User: My target is a DUF6233 domain-containing protein from Streptomyces: MTPARAASRPRGRRCWRRTGRWRWLRWQLGQVQKRIRDLEEQERAALRWKIQPKTPTSAALLHRGDCGLYQAQIGFIDQDYALVAVTMPDIELCEACRPDIGLGQE

My starting binder is this nanobody: QVQLQESGGGLVQAGGSLRLSCAASRSLSGFFFLNWYRQPPGMQRELVATITGDGSTNYADSVKGRFTISRDRARNTVYLQMNSLKPEDTGVYYCNAEEFDIGDRRIYDYWGQGTQVTVSS

Predicted complex (target, then binder):
């Protein structure tokens, strides 16, 4: 096979170079695909909110889904649930990401 | 109104495995967070793993790839599978469940009594 379209000029010793370039290109494709998945996850997180669980020493915190201080990808809630959460005394609002602004609660 | 009981702790050599169980006195289907915490000797209690009602999981960086949280809904039990254990994993492990009551607008949290895990070198 030769194929490789990444190298359009196959020749004997160039075949092994193209095979090596093919492995490098596959590795790069994997990195790009991972980056695409990460960006899609980040975009979906930005459309939602999330709750950081309370601890024995702290209240639960509401964050925007893309909060820079609380980057865990868990505890996501939709806007309707977030509107309830901002009314709950047991949930505090993250001062860094200001999830109340995104809900029109200024 | 739920009681949590941990089990499965003990003494294990470094590199070994343990599976912790947390049995609940009733269904956990209404709980937003189900957590495992640990308290190393002389230190504060720290979050180790979380599973939410939708099955999403999150782990502390120090245990990622080694620990797995899971649940058995039929048995009302949460598990922590701990592999490749290290001496720094030594501590008391606590099960915790957080119930978000929308009607009361309150968070109710429940804790087990803890189970000791000791990892020797």
């Amino acid at each position: 096979m030769t194929p490789a379209r990444a190298a359009s000029r196959p020749r004997g010793r160039r075949c092994w170079r193209r095979t090596g370039r093919w492995r490098w290109l596959r590795w790069q494709l994997g990195q790009v695909q991972k980056r695409i998945r990460d960006l899609e996850e980040q975009e979906r997180a930005a459309l939602r909110w999330k709750i950081q669980p309370k601890t024995p020493t702290s209240a639960a915190l509401l964050h925007r889904g893309d909060c820079g201080l609380y980057q865990a990808q868990i505890g996501f809630i939709d806007q309707d649930y977030a509107l309830v959460a901002v009314t709950m005394p047991d949930i505090e609002l993250c001062e860094a990401c200001r999830p109340d602004i995104g809900l029109g609660q200024e | 109104q739920v009681q949590l009981q941990e089990s499965g702790g003990g003494l294990v050599q470094a590199g070994g495995s343990l599976r912790l169980s947390c049995a609940a006195s009733r269904s956990l289907s209404g709980f937003f967070f189900l957590n495992w915490y640990r308290q190393p000797p002389g230190m504060q209690r720290e979050l180790v793993a979380t599973i939410t009602g939708d099955g999403s999981t999150n782990y502390a960086d120090s245990v990622k790839g080694r620990f797995t949280i899971s649940r058995d809904r039929a048995r009302n039990t949460v598990y922590l599978q701990m592999n490749s254990l290290k001496p720094e994993d030594t501590g008391v492990y606590y099960c915790n469940a957080e119930e978000f009551d929308i009607g009361d607008r309150r968070i109710y949290d429940y804790w087990g009594q803890g189970t000791q895990v000791t990892v020797s070198s």

Where does it sit?

Expert: Mostly on target loops. With each chain numbered sequentially, not by an antibody scheme, CDR1 lies against target I51 and G75, CDR2 surrounds target I74, and CDR3 spans target K54, D90, I91 and the helix bearing Y81 and V84. All structures and outcomes here are computed, not measured.

User: Assuming the E98→Q candidate were built, would it beat the starting binder?

Expert: Most likely yes, by a large predicted margin, so it becomes the running best. In CDR3, both side chains hydrogen-bond to the backbone of target K54. Packing on target P53 and binder D109's salt bridge to K54 are lost, while binder Y37 reaches target P56. A neutral amide may suit this spot because it can donate a hydrogen bond and costs less to bury than a charge.

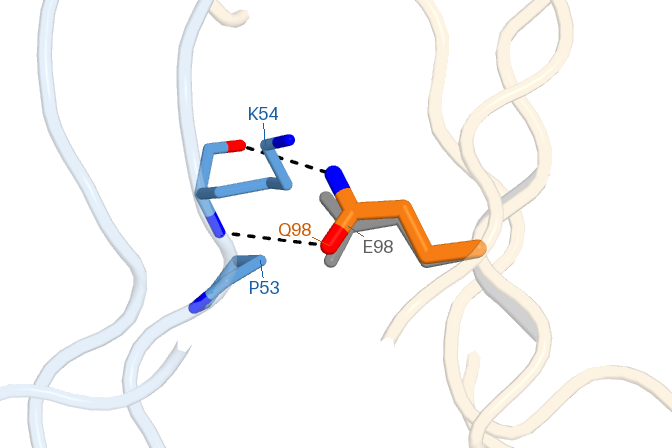
E98→Q beside target P53 and K54, with the old side chain gray, the new one orange and target residues blue. Only one of the repeated predictions is pictured each time, with dashes for its possible hydrogen bonds; the text counts only contacts that most of the models share.

User: My colleague thinks Q98→L binds more poorly than the running best. Is that true?

Expert: Yes, it is predicted to be far worse, so Q98 stays. Leucine's side chain cannot hydrogen-bond to target K54, a plausible cause, though no reliable pose emerges to confirm it.

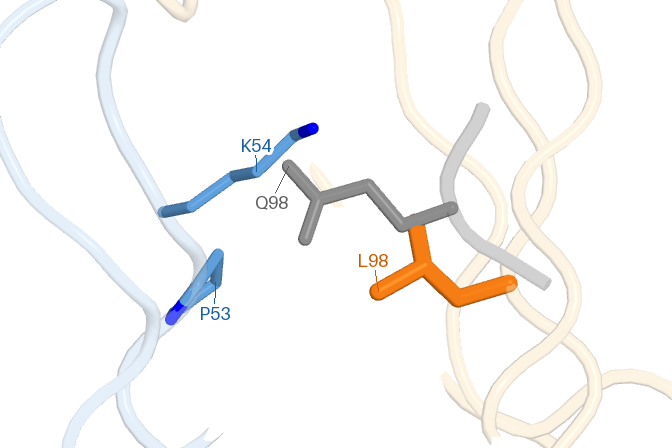
Q98→L beside target P53 and K54.

User: Quick question: does R105→I with I107→R improve binding?

Expert: No, predicted binding falls sharply, and both are dropped. In CDR3, R105 only grazes the target, but I107 rests against target K54, D90 and I91. Arginine may fit that partly greasy patch badly, but the candidate's placement is uncertain and either mutation could be responsible.

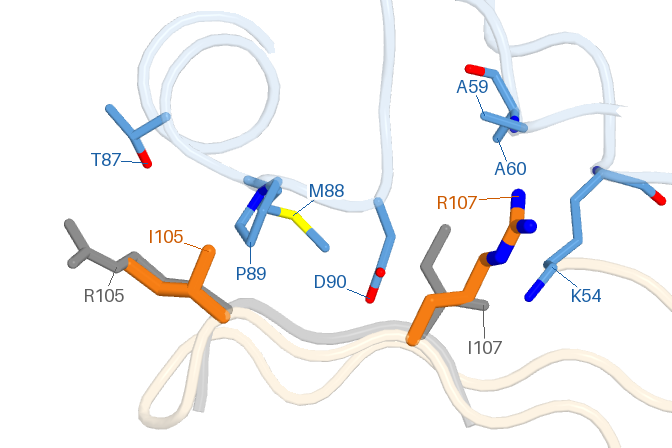
R105→I and I107→R laid onto the earlier pose, near target K54, A60, T87, M88 and D90.

User: F100→V with I107→F: keep or toss?

Expert: Either, as predicted binding is about the same; the running best stands. In CDR3, the smaller V100 leaves target I51 and I91 for M88. The larger F107 adds target I51, A60 and a backbone hydrogen bond to K54, so one mutation may offset the other.

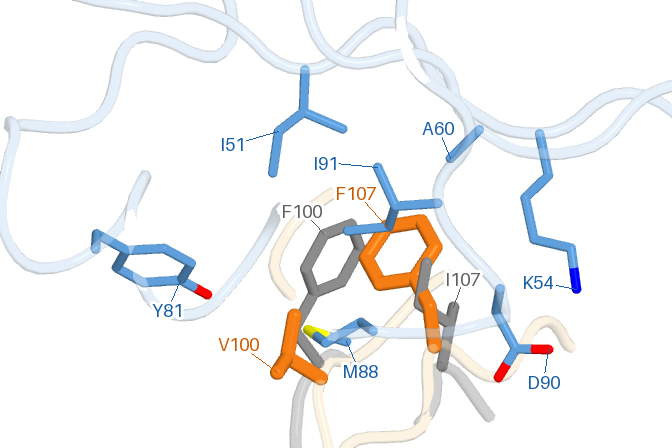
F100→V and I107→F among target I51, K54, A60, M88, D90 and I91.

User: Does binding get worse or better with T57→E?

Expert: Neither, by prediction, so T57 stays. Both side chains only brush target I74, suggesting that this CDR2 position contributes little.

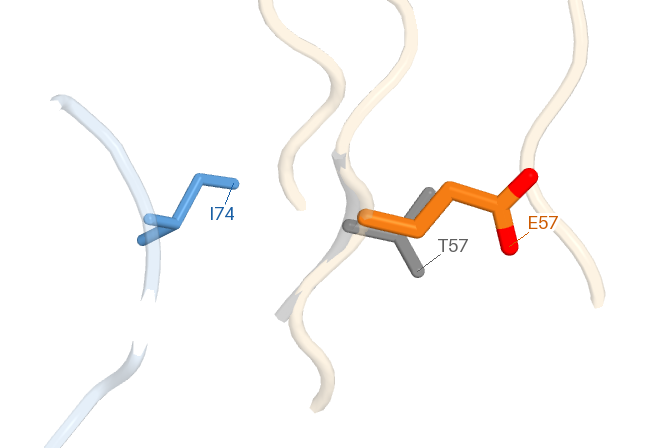
T57→E beside target I74.

User: If Q98→D and R105→I were the only differences from the running best, would binding remain the same?

Expert: No, it is expected to drop steeply, and neither is kept. Aspartate is shorter than glutamine and charged, so it may serve the target K54 backbone poorly. With two mutations and no trustworthy pose, that remains a guess.

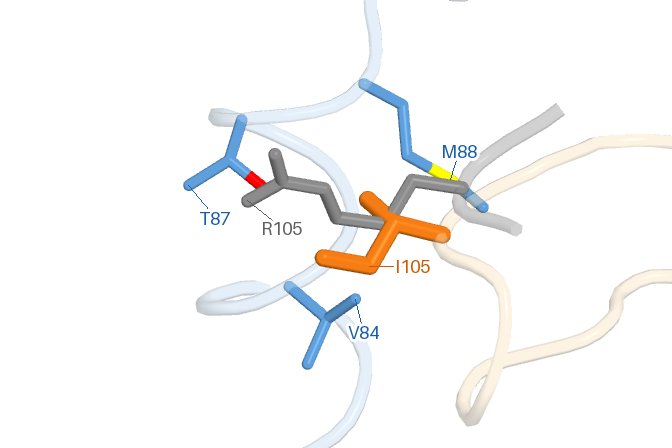
R105→I near target V84, T87 and M88.

User: Would an F100→L candidate beat the running best?

Expert: Probably not; they are predicted to be even, and F100 stays. Leucine trades target I51 and I91 for Y81, so another hydrophobic side chain can apparently find alternative packing.

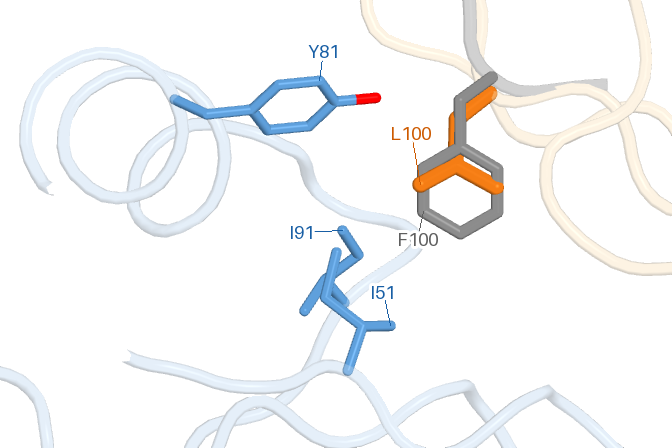
F100→L among target I51, Y81 and I91.

User: My colleague expects T52→I with I107→M to weaken binding. Do you agree?

Expert: Yes, the predicted loss is large, so both are discarded. In CDR2, I52 touches target I74 just as threonine does. M107 keeps target I91 and the backbone hydrogen bond to D90, but exchanges packing on K54 and D90 for A60. These modest shifts don't explain so large a loss.

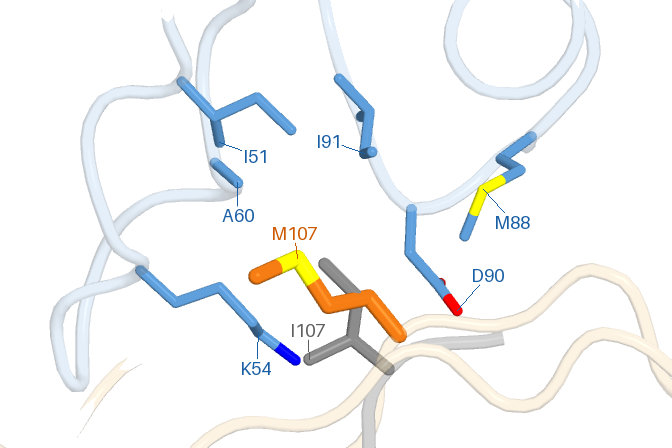
I107→M among target K54, A60, D90 and I91.

User: Does F33→P make it bind better?

Expert: No, modelled binding stays about the same, and F33 remains. In CDR1, proline gives up target I51, Q52, P53 and G75 for I74. The pose shifts and binder F31 takes over target G75 and I77 from binder F32, which may compensate.

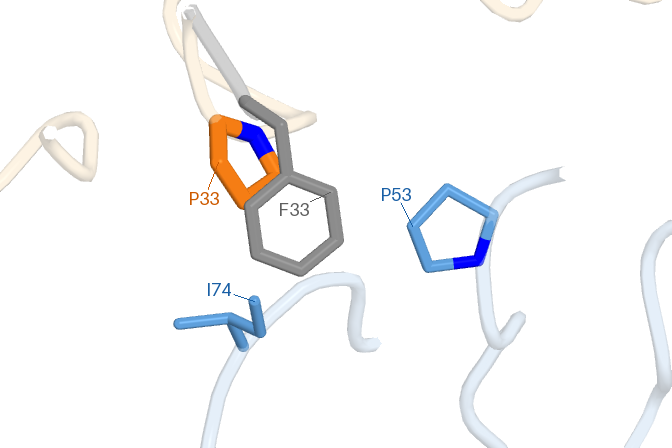
F33→P near target P53 and I74, with the old binder laid onto the new pose.

User: T52→D with N58→E: keep or toss?

Expert: Keep; predicted binding improves, making this the running best. Both CDR2 positions still lie against target I74. D52 adds packing and a hydrogen bond at the backbone of target G75, while E58 reaches target A72 and bonds to the backbone of Q73. Gripping this loop's backbone plausibly helps, though neither mutation can be credited alone.

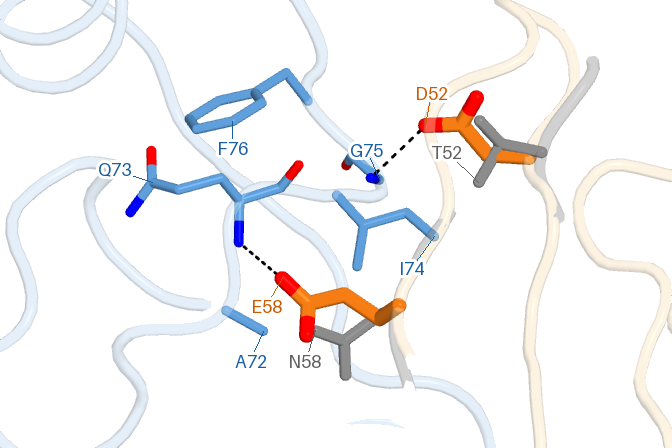
T52→D and N58→E along target A72, Q73, I74 and G75.

User: On that background, is binding worse or better with Q98→E?

Expert: Far worse, the prediction says, so Q98 stays. Glutamate loses the hydrogen bond to target K54 and hardly reaches it or P53. Even beside a lysine, the neutral amide is favored, perhaps because its partner is the backbone.

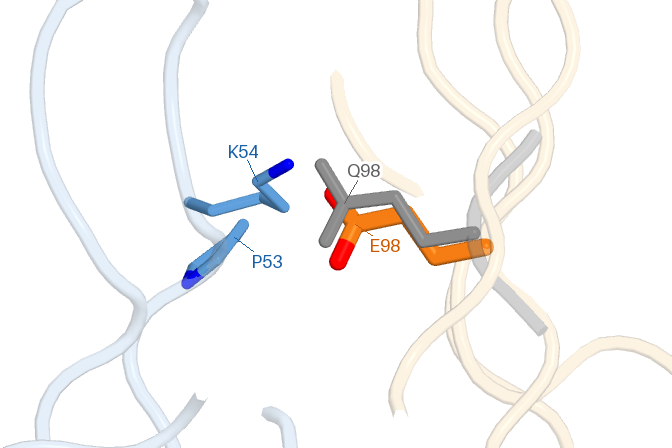
Q98→E beside target P53 and K54.

User: If only F33→M and R106→Y were changed, would binding stay the same?

Expert: No, a large decrease is predicted, and neither carries forward. M33 keeps target P53 but trades I51 and G75 for I74. In CDR3, Y106 still touches target D90 but cannot form arginine's salt bridge. Either loss could matter.

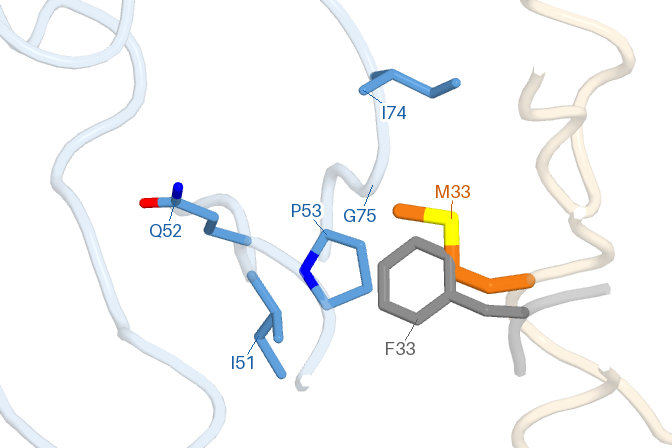
F33→M among target I51, P53, I74 and G75.

User: Assuming R105→F were built, would it beat the running best?

Expert: Probably not; it is predicted to fall short, so R105 stays. Arginine skims target T87 through D90, whereas phenylalanine settles against M88. The contacts don't explain the decline, though losing a positive charge near target D90 might.

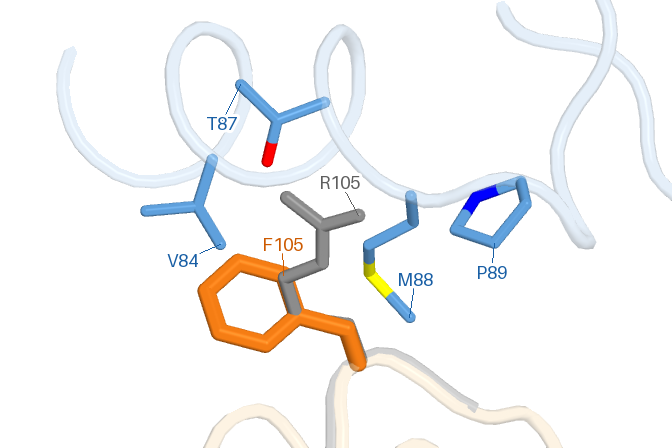
R105→F near target V84, T87, M88 and P89.

User: Is it true, as my colleague thinks, that F31→P with I102→M binds more poorly?

Expert: No, it is predicted to bind more strongly and becomes the running best. In CDR1, F31 has no stable contact, whereas P31 meets target I77 and Y81 as binder F32 releases target G75 and I77. In CDR3, M102 keeps target Y81 and V84 and adds M88. Fuller coverage of this hydrophobic surface may explain the pair's gain.

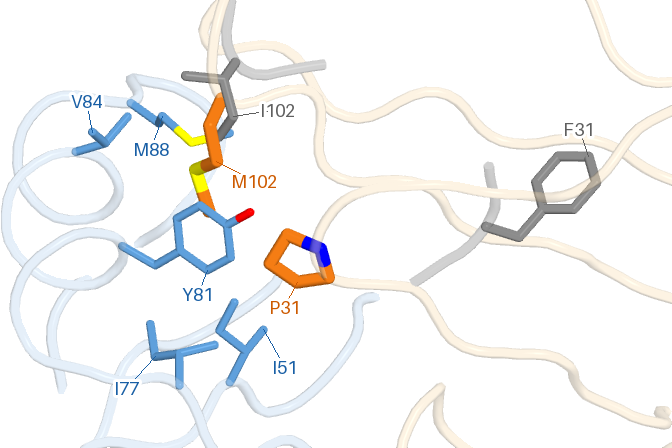
F31→P and I102→M near target I77, Y81, V84 and M88.

User: Does D52→T with Q98→D improve binding?

Expert: No, computed binding is far worse, and both are rejected. T52 loses the hydrogen bond to target G75, and D98 touches target K54 without bonding to its backbone. Losing these backbone anchors is a likely cause, though their shares are unknown.

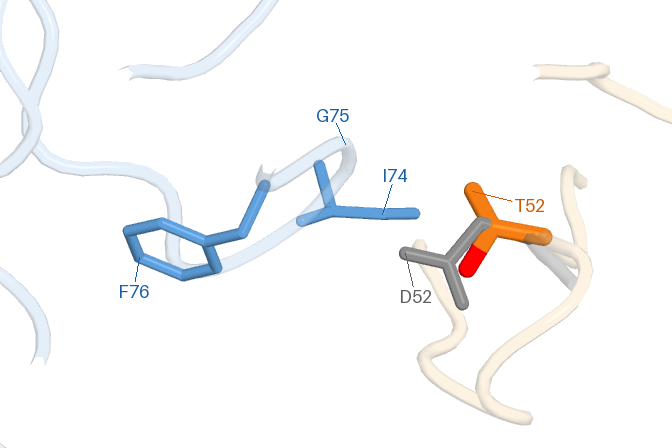
D52→T beside target I74, G75 and F76.

User: F100→S with M102→W: keep or toss?

Expert: Toss; predicted binding worsens. Small, polar S100 abandons target I51, A60 and I91, while bulky W102 holds target Y81 and V84 but misses M88. The pair probably sacrifices too much hydrophobic packing.

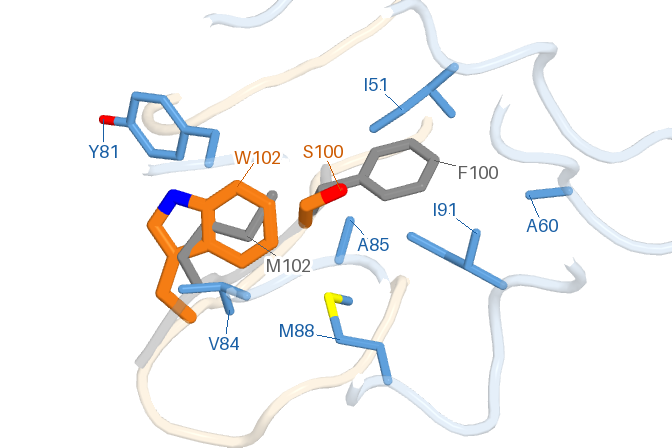
F100→S and M102→W among target I51, A60, Y81, V84, M88 and I91.

User: Which candidate is best overall?

Expert: The one carrying F31→P, T52→D, N58→E, E98→Q and I102→M. It has a confidently modelled interface and is predicted to bind far better than the start: QVQLQESGGGLVQAGGSLRLSCAASRSLSGPFFLNWYRQPPGMQRELVATIDGDGSTEYADSVKGRFTISRDRARNTVYLQMNSLKPEDTGVYYCNAQEFDMGDRRIYDYWGQGTQVTVSS

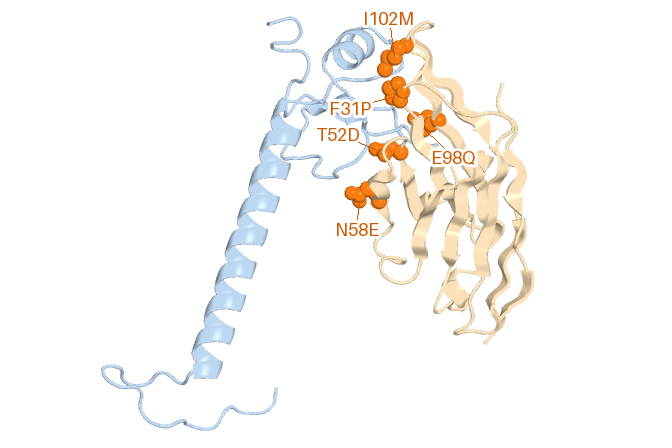
The final complex, with the target pale blue, the binder pale orange and side chains that differ from the start as orange spheres.

User: What does this target want from a binder?

Expert: The predictions favor hydrogen bonds to its loop backbones, combined with hydrophobic packing. The clearest preference is glutamine at binder position 98, facing target K54. In CDR2, they favor the D52 and E58 pair around target A72 to G75. Binder P31 and M102 together cover target I77, Y81, V84 and M88, while binder position 100 suits a hydrophobic residue, with leucine matching phenylalanine. They also favor retaining binder R105, R106 and I107 along target T87 to D90.

They argue against glutamate or leucine at binder position 98 and phenylalanine at 105. Aspartate at 98, serine at 100, tyrosine at 106 and arginine or methionine at 107 are suspect too, although each appears only alongside another mutation.